Shaping an antibody against an ArsR family regulator

Let's begin with the surface our antibody covers. It is a patch of helices, strands and loops on a DNA-binding ArsR family transcriptional regulator from Oceanotoga teriensis. Lysines and glutamates fill much of it, with isoleucines, a proline and a phenylalanine among them.

Here is the target: MLIINKNILKKLKAISHEERLNILKTLIKEPTCVCELNKNSNYSQPNLSKHLKILKDADIIDYKKEGNKVIYFIIDKKIIEVLKILSI

And here is the starting antibody Fv: VH: QVQLVQSGGGVVQPRRSLRLSCAASGFDLEYEGMHWVRQAPGKGLEWVAVILGGLGDKYYADSVKGRFTVSRDNSKNTLYLQMNSLRAEDTSVYYCARLGYDDRGRPLSYGALGTWGQGTLVTVSS VL: QPVLTQPPSASGSPGQRVTISCSGSSSNIGSRDVNWYQQLPGTAPKLLIYSDNKRPSGVPDRFSGSKSGTSASLAISGLQSEDEAVYYCAARDRSLGPAWVFGGGTKLTVL

Computed backbone of the complex, before any changes:
Amino acid sequence: MLIINKNILKKLKAISHEERLNILKTLIKEPTCVCELNKNSNYSQPNLSKHLKILKDADIIDYKKEGNKVIYFIIDKKIIEVLKILSI
Amino acid sequence: QVQLVQSGGGVVQPRRSLRLSCAASGFDLEYEGMHWVRQAPGKGLEWVAVILGGLGDKYYADSVKGRFTVSRDNSKNTLYLQMNSLRAEDTSVYYCARLGYDDRGRPLSYGALGTWGQGTLVTVSS
Amino acid sequence: QPVLTQPPSASGSPGQRVTISCSGSSSNIGSRDVNWYQQLPGTAPKLLIYSDNKRPSGVPDRFSGSKSGTSASLAISGLQSEDEAVYYCAARDRSLGPAWVFGGGTKLTVL
Repeated sequence: MLIINKNILKKLKAISHEERLNILKTLIKEPTCVCELNKNSNYSQPNLSKHLKILKDADIIDYKKEGNKVIYFIIDKKIIEVLKILSI
Repeated sequence: QVQLVQSGGGVVQPRRSLRLSCAASGFDLEYEGMHWVRQAPGKGLEWVAVILGGLGDKYYADSVKGRFTVSRDNSKNTLYLQMNSLRAEDTSVYYCARLGYDDRGRPLSYGALGTWGQGTLVTVSS
Repeated sequence: QPVLTQPPSASGSPGQRVTISCSGSSSNIGSRDVNWYQQLPGTAPKLLIYSDNKRPSGVPDRFSGSKSGTSASLAISGLQSEDEAVYYCAARDRSLGPAWVFGGGTKLTVL
């Protein structure tokens, strides 16, 4: 009997959303600022911040402040491999 | 430790082809944006191409579009630049370059190029 | 094609302060990060300044960057003979996606 790691479950829940997959599709290419993430989606600023928090709380992405910009990047390479397998 | 070691340069006649190699160590280039930048003798730097992380989206300078192809072989951890239909104005030192990272392993802002190969000279001469 | 304009040369004596300008437009320097690269004779470029004014590890604090409007500046204080190099500014442009635009380079001579 396998015990499901709750960190893995949290990650699977975090990527199970169209808008969060779109964010990850952008970040898989390169680290990206919030301003550029807005250009790749049709969602509002509050919705983008909520999605970024869900992904960060799942330890899939992290950010770094550079002056007045916030740069996001993927820290979980296993999630990158999942996205590639799923052809996202 | 992170390294980019280049090879494959030389003297070649116009309209011929040449492939440059950039072997990476200390990281998996598959997950990185990898750039080519060239420098003609006595001239400045010119961006040439990138292959982005993940699915490998590719972008090219207008001066090389349709003639150059960037690629990677993940099993060899090696970046390539295939240069077809070479012209005299393609004579340059070619550098491969990688995103920079800080002491904590976090990417430097917005694709700043922090790691460079040693450069490979390509001379296109009849 | 976007252009970043630098003076072709600059000079200073040891211990002095030198500035190198980089002029662009609202589609690049005015809205995007400016990086600076140092190229010593016969070597590959080295990242000197990123994100307008940040220094990577190992770059002395006598190198500083700044930006105002569509212009950027690299300042070198306490000039030393090993600072003799070519300095390039670089930025992305809204019209060019992930491509980098480099300035023409400034050859710094230490007198």

I'll call its heavy and light chains HC and LC, numbering each sequentially. Every structure and binding change here comes from a computer model's assessment of the interface, and none is measured. Each variant is built on, and compared with, the best design so far, which I'll call the working design.

We start with HC L52Y and LC D33Y. HC Leu52, in CDR-H2, rests against target Lys29, while LC Asp33, in CDR-L1, forms a salt bridge with target Lys69. The takeaway is that predicted binding deteriorates. Each tyrosine lies against the same lysine as its predecessor, and LC Ser51 gains a hydrogen bond to target Glu66. The lost salt bridge may outweigh that gain, though either substitution could be responsible.

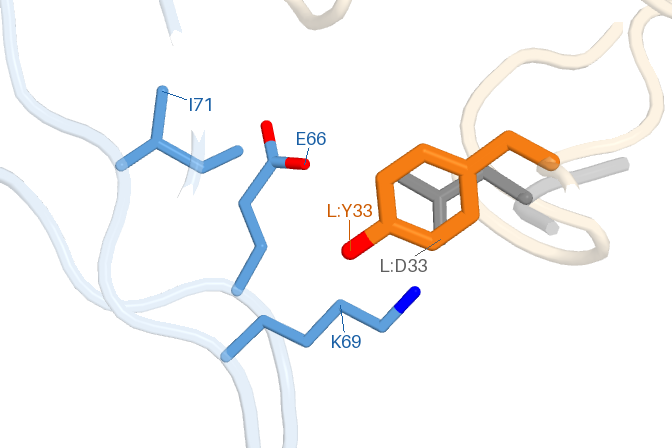
LC D33Y, with the old side chain in gray, the new one in orange, and target Glu66, Lys69 and Ile71 in blue. In every panel, a dashed line is a polar contact in that particular model; a bond that most other predictions lack is treated as absent in the text.

Next come HC R106K and L108E, in CDR-H3. Arg106 lies against target Phe73 and Lys64, despite sharing the lysine's charge, and Leu108 grazes that lysine. At a glance, the pair seems to hurt predicted binding badly. The model cannot place this antibody reliably, so we have no new contacts to read. Perhaps lysine is a poor replacement for arginine's flat end against an aromatic ring, or glutamate disturbs the loop.

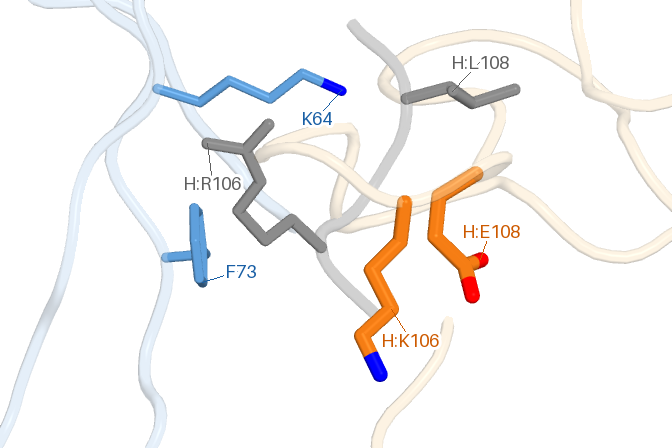
HC R106K and L108E laid onto the earlier design's pose, beside target Lys64 and Phe73.

Now take HC D57S with HC Y110L. Asp57, in CDR-H2, pairs with the charge of target Lys29, and Tyr110, in CDR-H3, leans on target Glu36. This variant is expected to bind far less tightly. No dependable arrangement emerges. Serine cannot make the salt bridge and leucine lacks the broad ring, and either loss could matter.

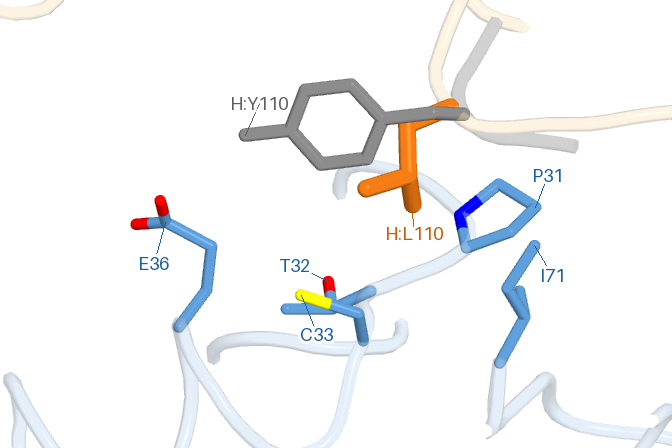
HC Y110L near target Pro31, Cys33, Glu36 and Ile71.

LC R92W changes a CDR-L3 arginine that forms a salt bridge with target Glu30. Relative to the working design, computed affinity decreases sharply. The antibody's position becomes uncertain. With only one substitution involved, we can reasonably infer that the charge pair matters and that a bulky neutral ring cannot replace it.

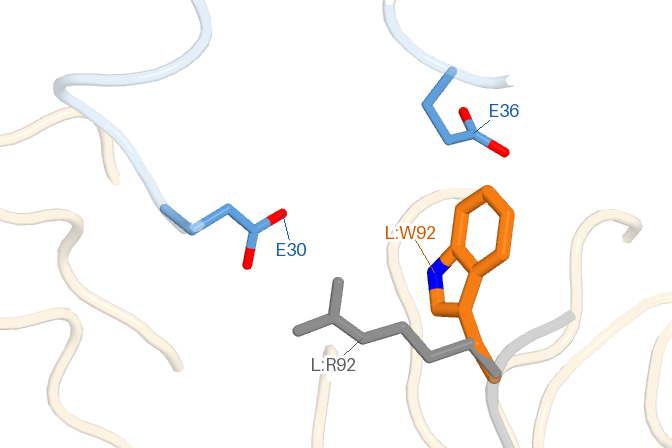
LC R92W overlaid on the earlier pose, with target Glu30 and Glu36.

Back in CDR-H2, we have HC L52S and G54N. Leu52 contacts target Lys29, and Gly54 just brushes target Ile28 and Lys84. The predicted verdict is strongly destabilizing for binding. The model settles on no clear complex. Serine may give up useful contact with the lysine's hydrocarbon stem, or asparagine may fit poorly where glycine sat.

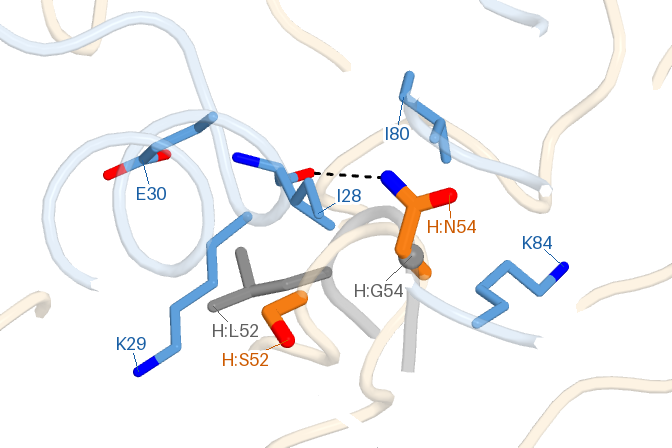
HC G54N and L52S near target Ile28, Lys29 and Lys84.

Consider HC R106Y and L108I. Again, Arg106 sits against target Lys64 and Phe73, with Leu108 at the lysine's edge. Following these substitutions, the modelled complex shows impaired binding. Tyr106 keeps both packing partners, and Ile108 skims target Lys64 and Glu66. A close pairing of like charges is gone, so the contacts do not explain the decline.

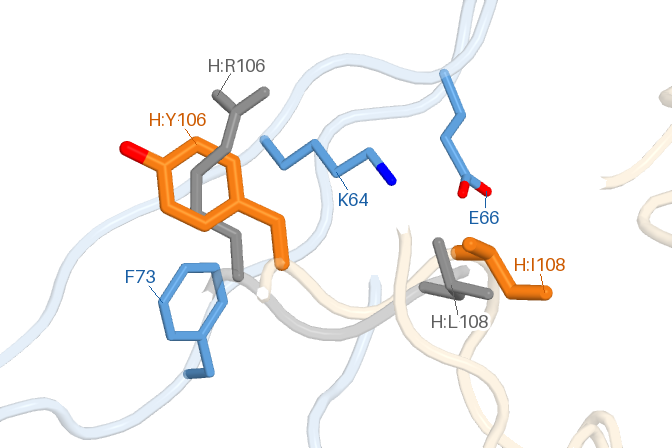
HC R106Y and L108I with target Lys64, Glu66 and Phe73.

Still on the starting sequence, we try LC R32K. This CDR-L1 arginine makes a salt bridge with target Glu36 and sits near the positive charge of target Lys39. Here the takeaway is that predicted binding improves. Lysine keeps both relationships, so the contacts offer no clear reason, although its smaller charged tip may fit more comfortably. LC R32K joins the working design.

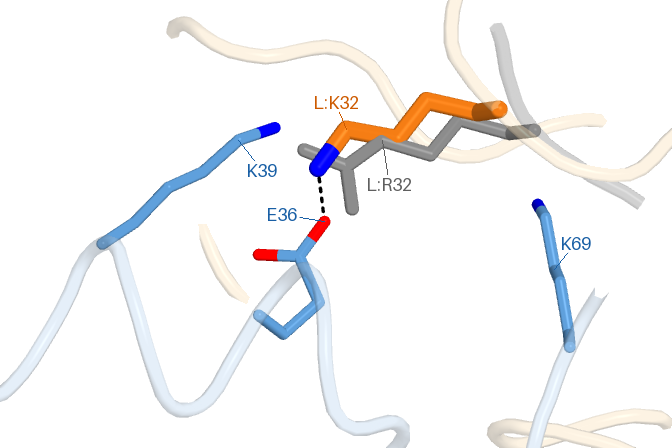
LC R32K with target Glu36, Lys39 and Lys69.

HC Y110F removes the hydroxyl from a tyrosine that now lies against target Pro31, Thr32 and Glu36. On a quick reading, the prediction looks neutral for binding. Phenylalanine retains the contact with target Glu36, suggesting that the hydroxyl and the other contacts add little. The working design keeps its tyrosine.

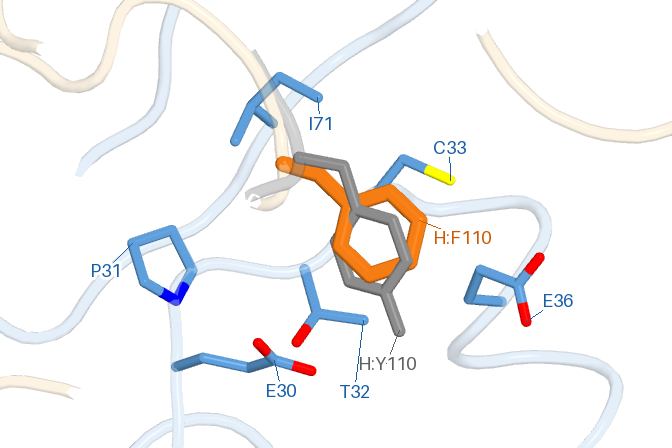
HC Y110F near target Pro31, Thr32 and Glu36.

Now we combine HC Y31W and LC R92A. HC Tyr31, in CDR-H1, rests on target Lys77 and Ile80 and hydrogen-bonds to target Glu81, while LC Arg92 pairs with target Glu30. The model suggests that this antibody binds much less tightly. It finds no trustworthy placement. Both the hydroxyl and the positive charge are gone, and we cannot separate their effects.

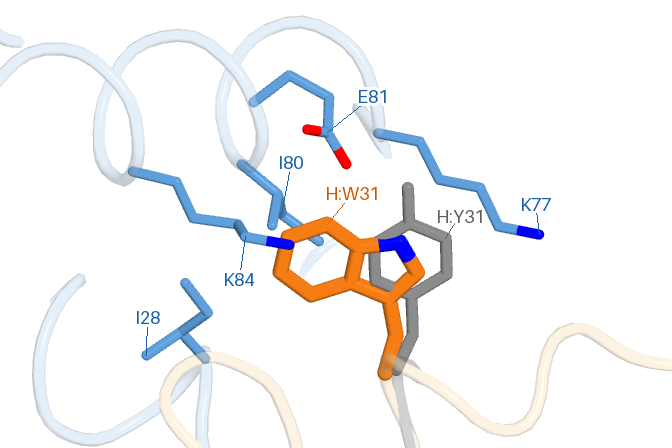
HC Y31W laid onto the earlier pose, near target Lys77, Ile80 and Glu81.

HC D102G and LC D33S replace aspartates in CDR-H3 and CDR-L1, which form salt bridges with target Lys64 and Lys69, respectively. Predicted affinity falls far below that of the working design. The bound geometry is unresolved. Plausibly those lysines need acidic partners, though glycine could also loosen CDR-H3.

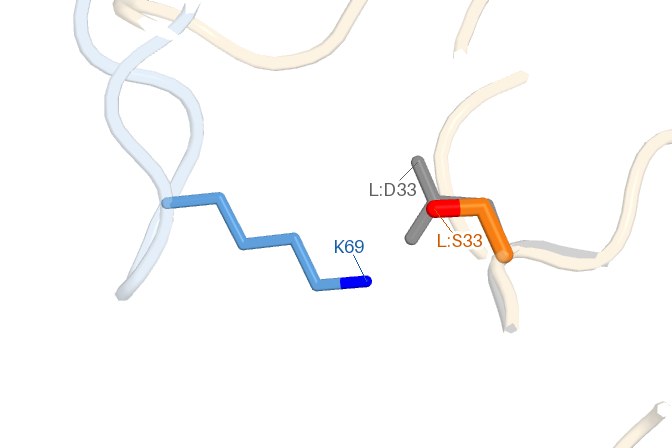
LC D33S overlaid on the earlier pose, beside target Lys69.

What about HC Y31I with HC L52Y? Tyr31 touches target Lys77 and Ile80 and makes its hydrogen bond to target Glu81, and Leu52 meets target Lys29. The computed verdict is a large loss of binding. Ile31 preserves the packing but loses the hydrogen bond, and Tyr52 reaches target Lys29 and Glu30. HC Tyr110 also leaves target Glu36. The missing bond may be costly, but Tyr52 appeared in an earlier setback and remains a suspect too.

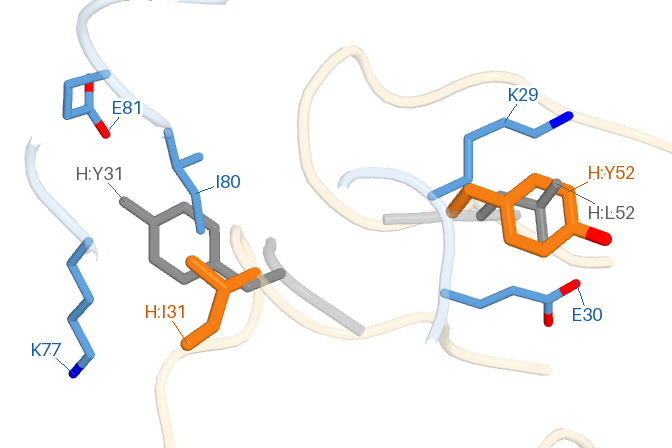
HC Y31I and L52Y with target Lys29, Glu30, Lys77, Ile80 and Glu81.

HC Y31N and P107G change that same tyrosine along with a CDR-H3 proline. Pro107 nestles against target Pro31 and Phe73, and its backbone hydrogen-bonds to target Lys64. After these substitutions, predicted binding is severely impaired. There is no reliable structure to inspect. Asparagine offers less packing surface than tyrosine, and glycine frees a backbone that proline restrains, so both could contribute.

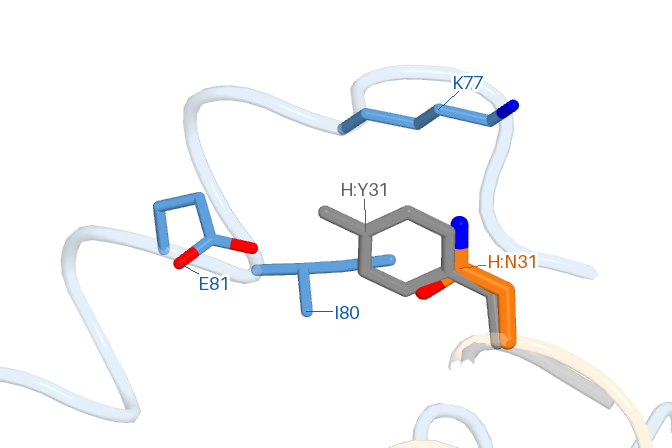
HC Y31N placed on the earlier pose, with target Lys77, Ile80 and Glu81.

LC R92F returns us to the arginine paired with target Glu30. The message is that computed binding deteriorates greatly. The model is unsure where the antibody sits. Tryptophan, alanine and phenylalanine all remove the charge, and all accompany large losses, which points to the salt bridge as the likely common cause.

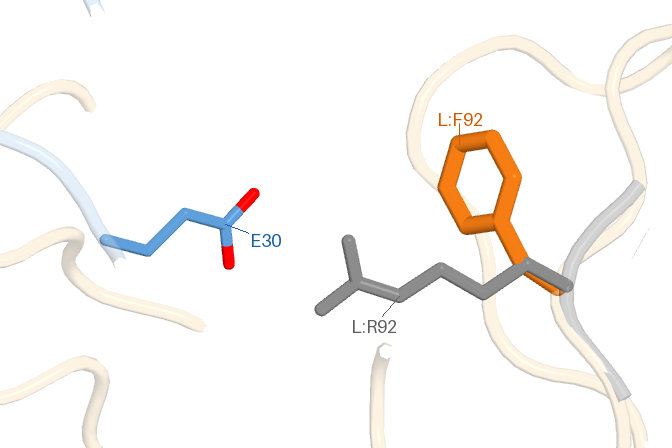
LC R92F laid onto the earlier pose, beside target Glu30.

HC G33A and G54A each add a methyl group. Gly33, in CDR-H1, lightly touches target Lys29, and Gly54 only just reaches target Ile28 and Lys84. In brief, the pair seems to help predicted binding. Ala33 remains a marginal contact, but Ala54 now packs against target Ile28 and Lys84, and HC Leu55 also meets that isoleucine. Filling a small gap is a plausible explanation, as is stiffening either loop. Both substitutions are carried forward.

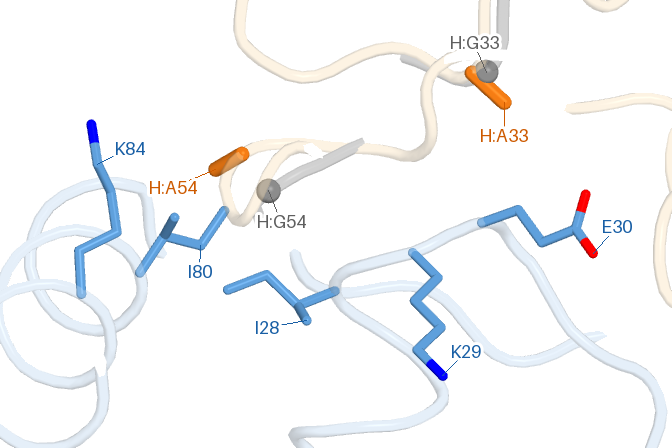
HC G54A and G33A near target Ile28, Lys29 and Lys84.

Next is HC L52P, at the leucine lying along target Lys29. We can expect, from the model, a much looser hold on the target. No convincing binding position is found. Proline shortens the side chain's reach and removes a backbone hydrogen-bond donor, so it may both sacrifice packing and distort CDR-H2.

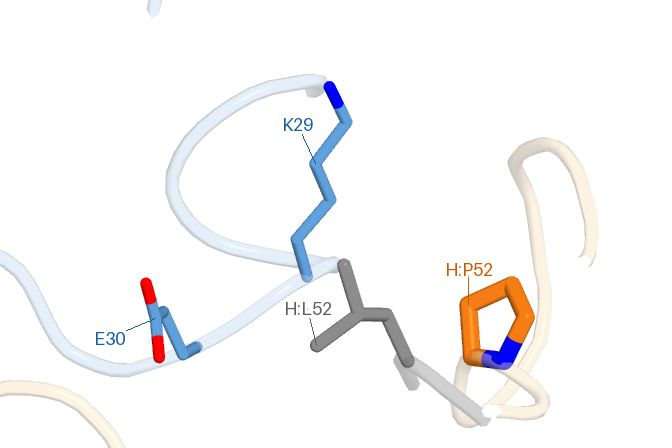
HC L52P with target Lys29 and Glu30.

Now look at HC D28Y and S109I. In the working design, Asp28 of CDR-H1 forms a salt bridge with target Lys77, and Ser109 of CDR-H3 sits against target Ile71. Modelled affinity decreases. Tyr28 finds no lasting contact, Ile109 merely grazes target Lys64, and HC Tyr110 trades target Glu36 for target Cys33 and Ile71. The new packing apparently fails to repay what is lost.

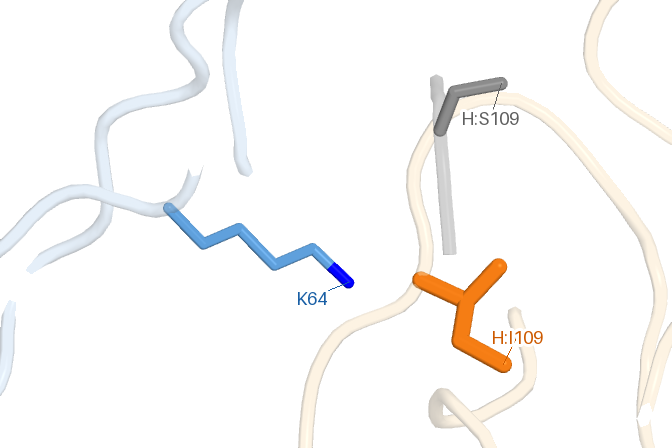
HC S109I near target Lys64, with the old binder laid onto the new pose.

HC G111N and LC W100Y alter CDR-H3 and CDR-L3 residues that have no consistent contact with the target. The predicted verdict is stabilizing for binding. Neither new residue makes steady contact either. HC Tyr110 loses its packing on target Glu36, and LC Tyr50 loses its packing and hydrogen bond with target Glu66. The contacts do not explain this gain, though an effect on loop shape is possible. We keep both substitutions.

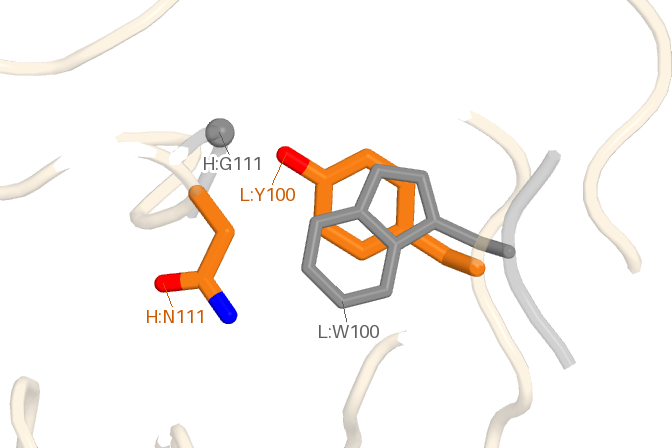
HC G111N and LC W100Y, with no target residue close enough to be drawn.

The best design overall therefore carries HC G33A, G54A and G111N with LC R32K and W100Y. It is predicted to bind far better than the start, and its interface is modelled with confidence.

Here is its sequence: VH: QVQLVQSGGGVVQPRRSLRLSCAASGFDLEYEAMHWVRQAPGKGLEWVAVILGALGDKYYADSVKGRFTVSRDNSKNTLYLQMNSLRAEDTSVYYCARLGYDDRGRPLSYNALGTWGQGTLVTVSS VL: QPVLTQPPSASGSPGQRVTISCSGSSSNIGSKDVNWYQQLPGTAPKLLIYSDNKRPSGVPDRFSGSKSGTSASLAISGLQSEDEAVYYCAARDRSLGPAYVFGGGTKLTVL

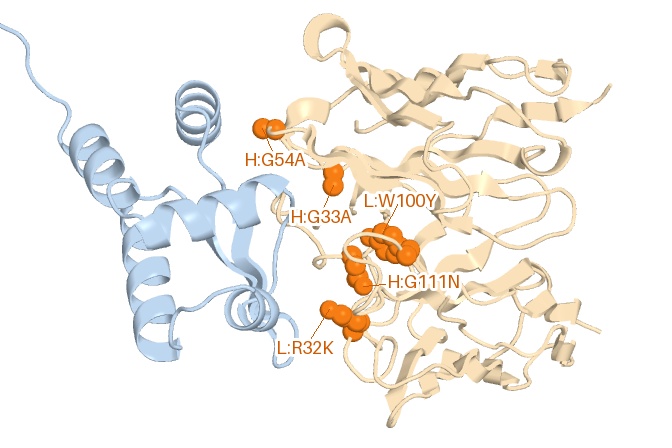
The whole final complex, with the target in pale blue, the binder in pale orange, and side chains that differ from the start as orange spheres.

So what does this target want? The predictions favor matched charges across the patch. The clearest case is LC Arg92 facing target Glu30, while at LC position 32, lysine is preferred to arginine opposite target Glu36. Acidic HC Asp28, Glu30, Asp57 and Asp102 meet target Lys77, Lys84, Lys29 and Lys64, respectively, and LC Asp33 meets target Lys69, although none of these is tested alone.

Between the charges, the predictions favor close packing: HC Tyr31 with its ring on target Lys77 and Ile80 and a hydrogen bond to target Glu81, HC Leu52 along target Lys29, and HC Arg106 and Pro107 against target Phe73. They also favor small alanines at HC positions 33 and 54, taken together, and the pairing of HC Asn111 with LC Tyr100 outside the direct contacts. They argue against aromatic replacements for LC Arg92, proline at HC position 52, and combinations that give up salt bridges, even when a larger side chain brings new contact.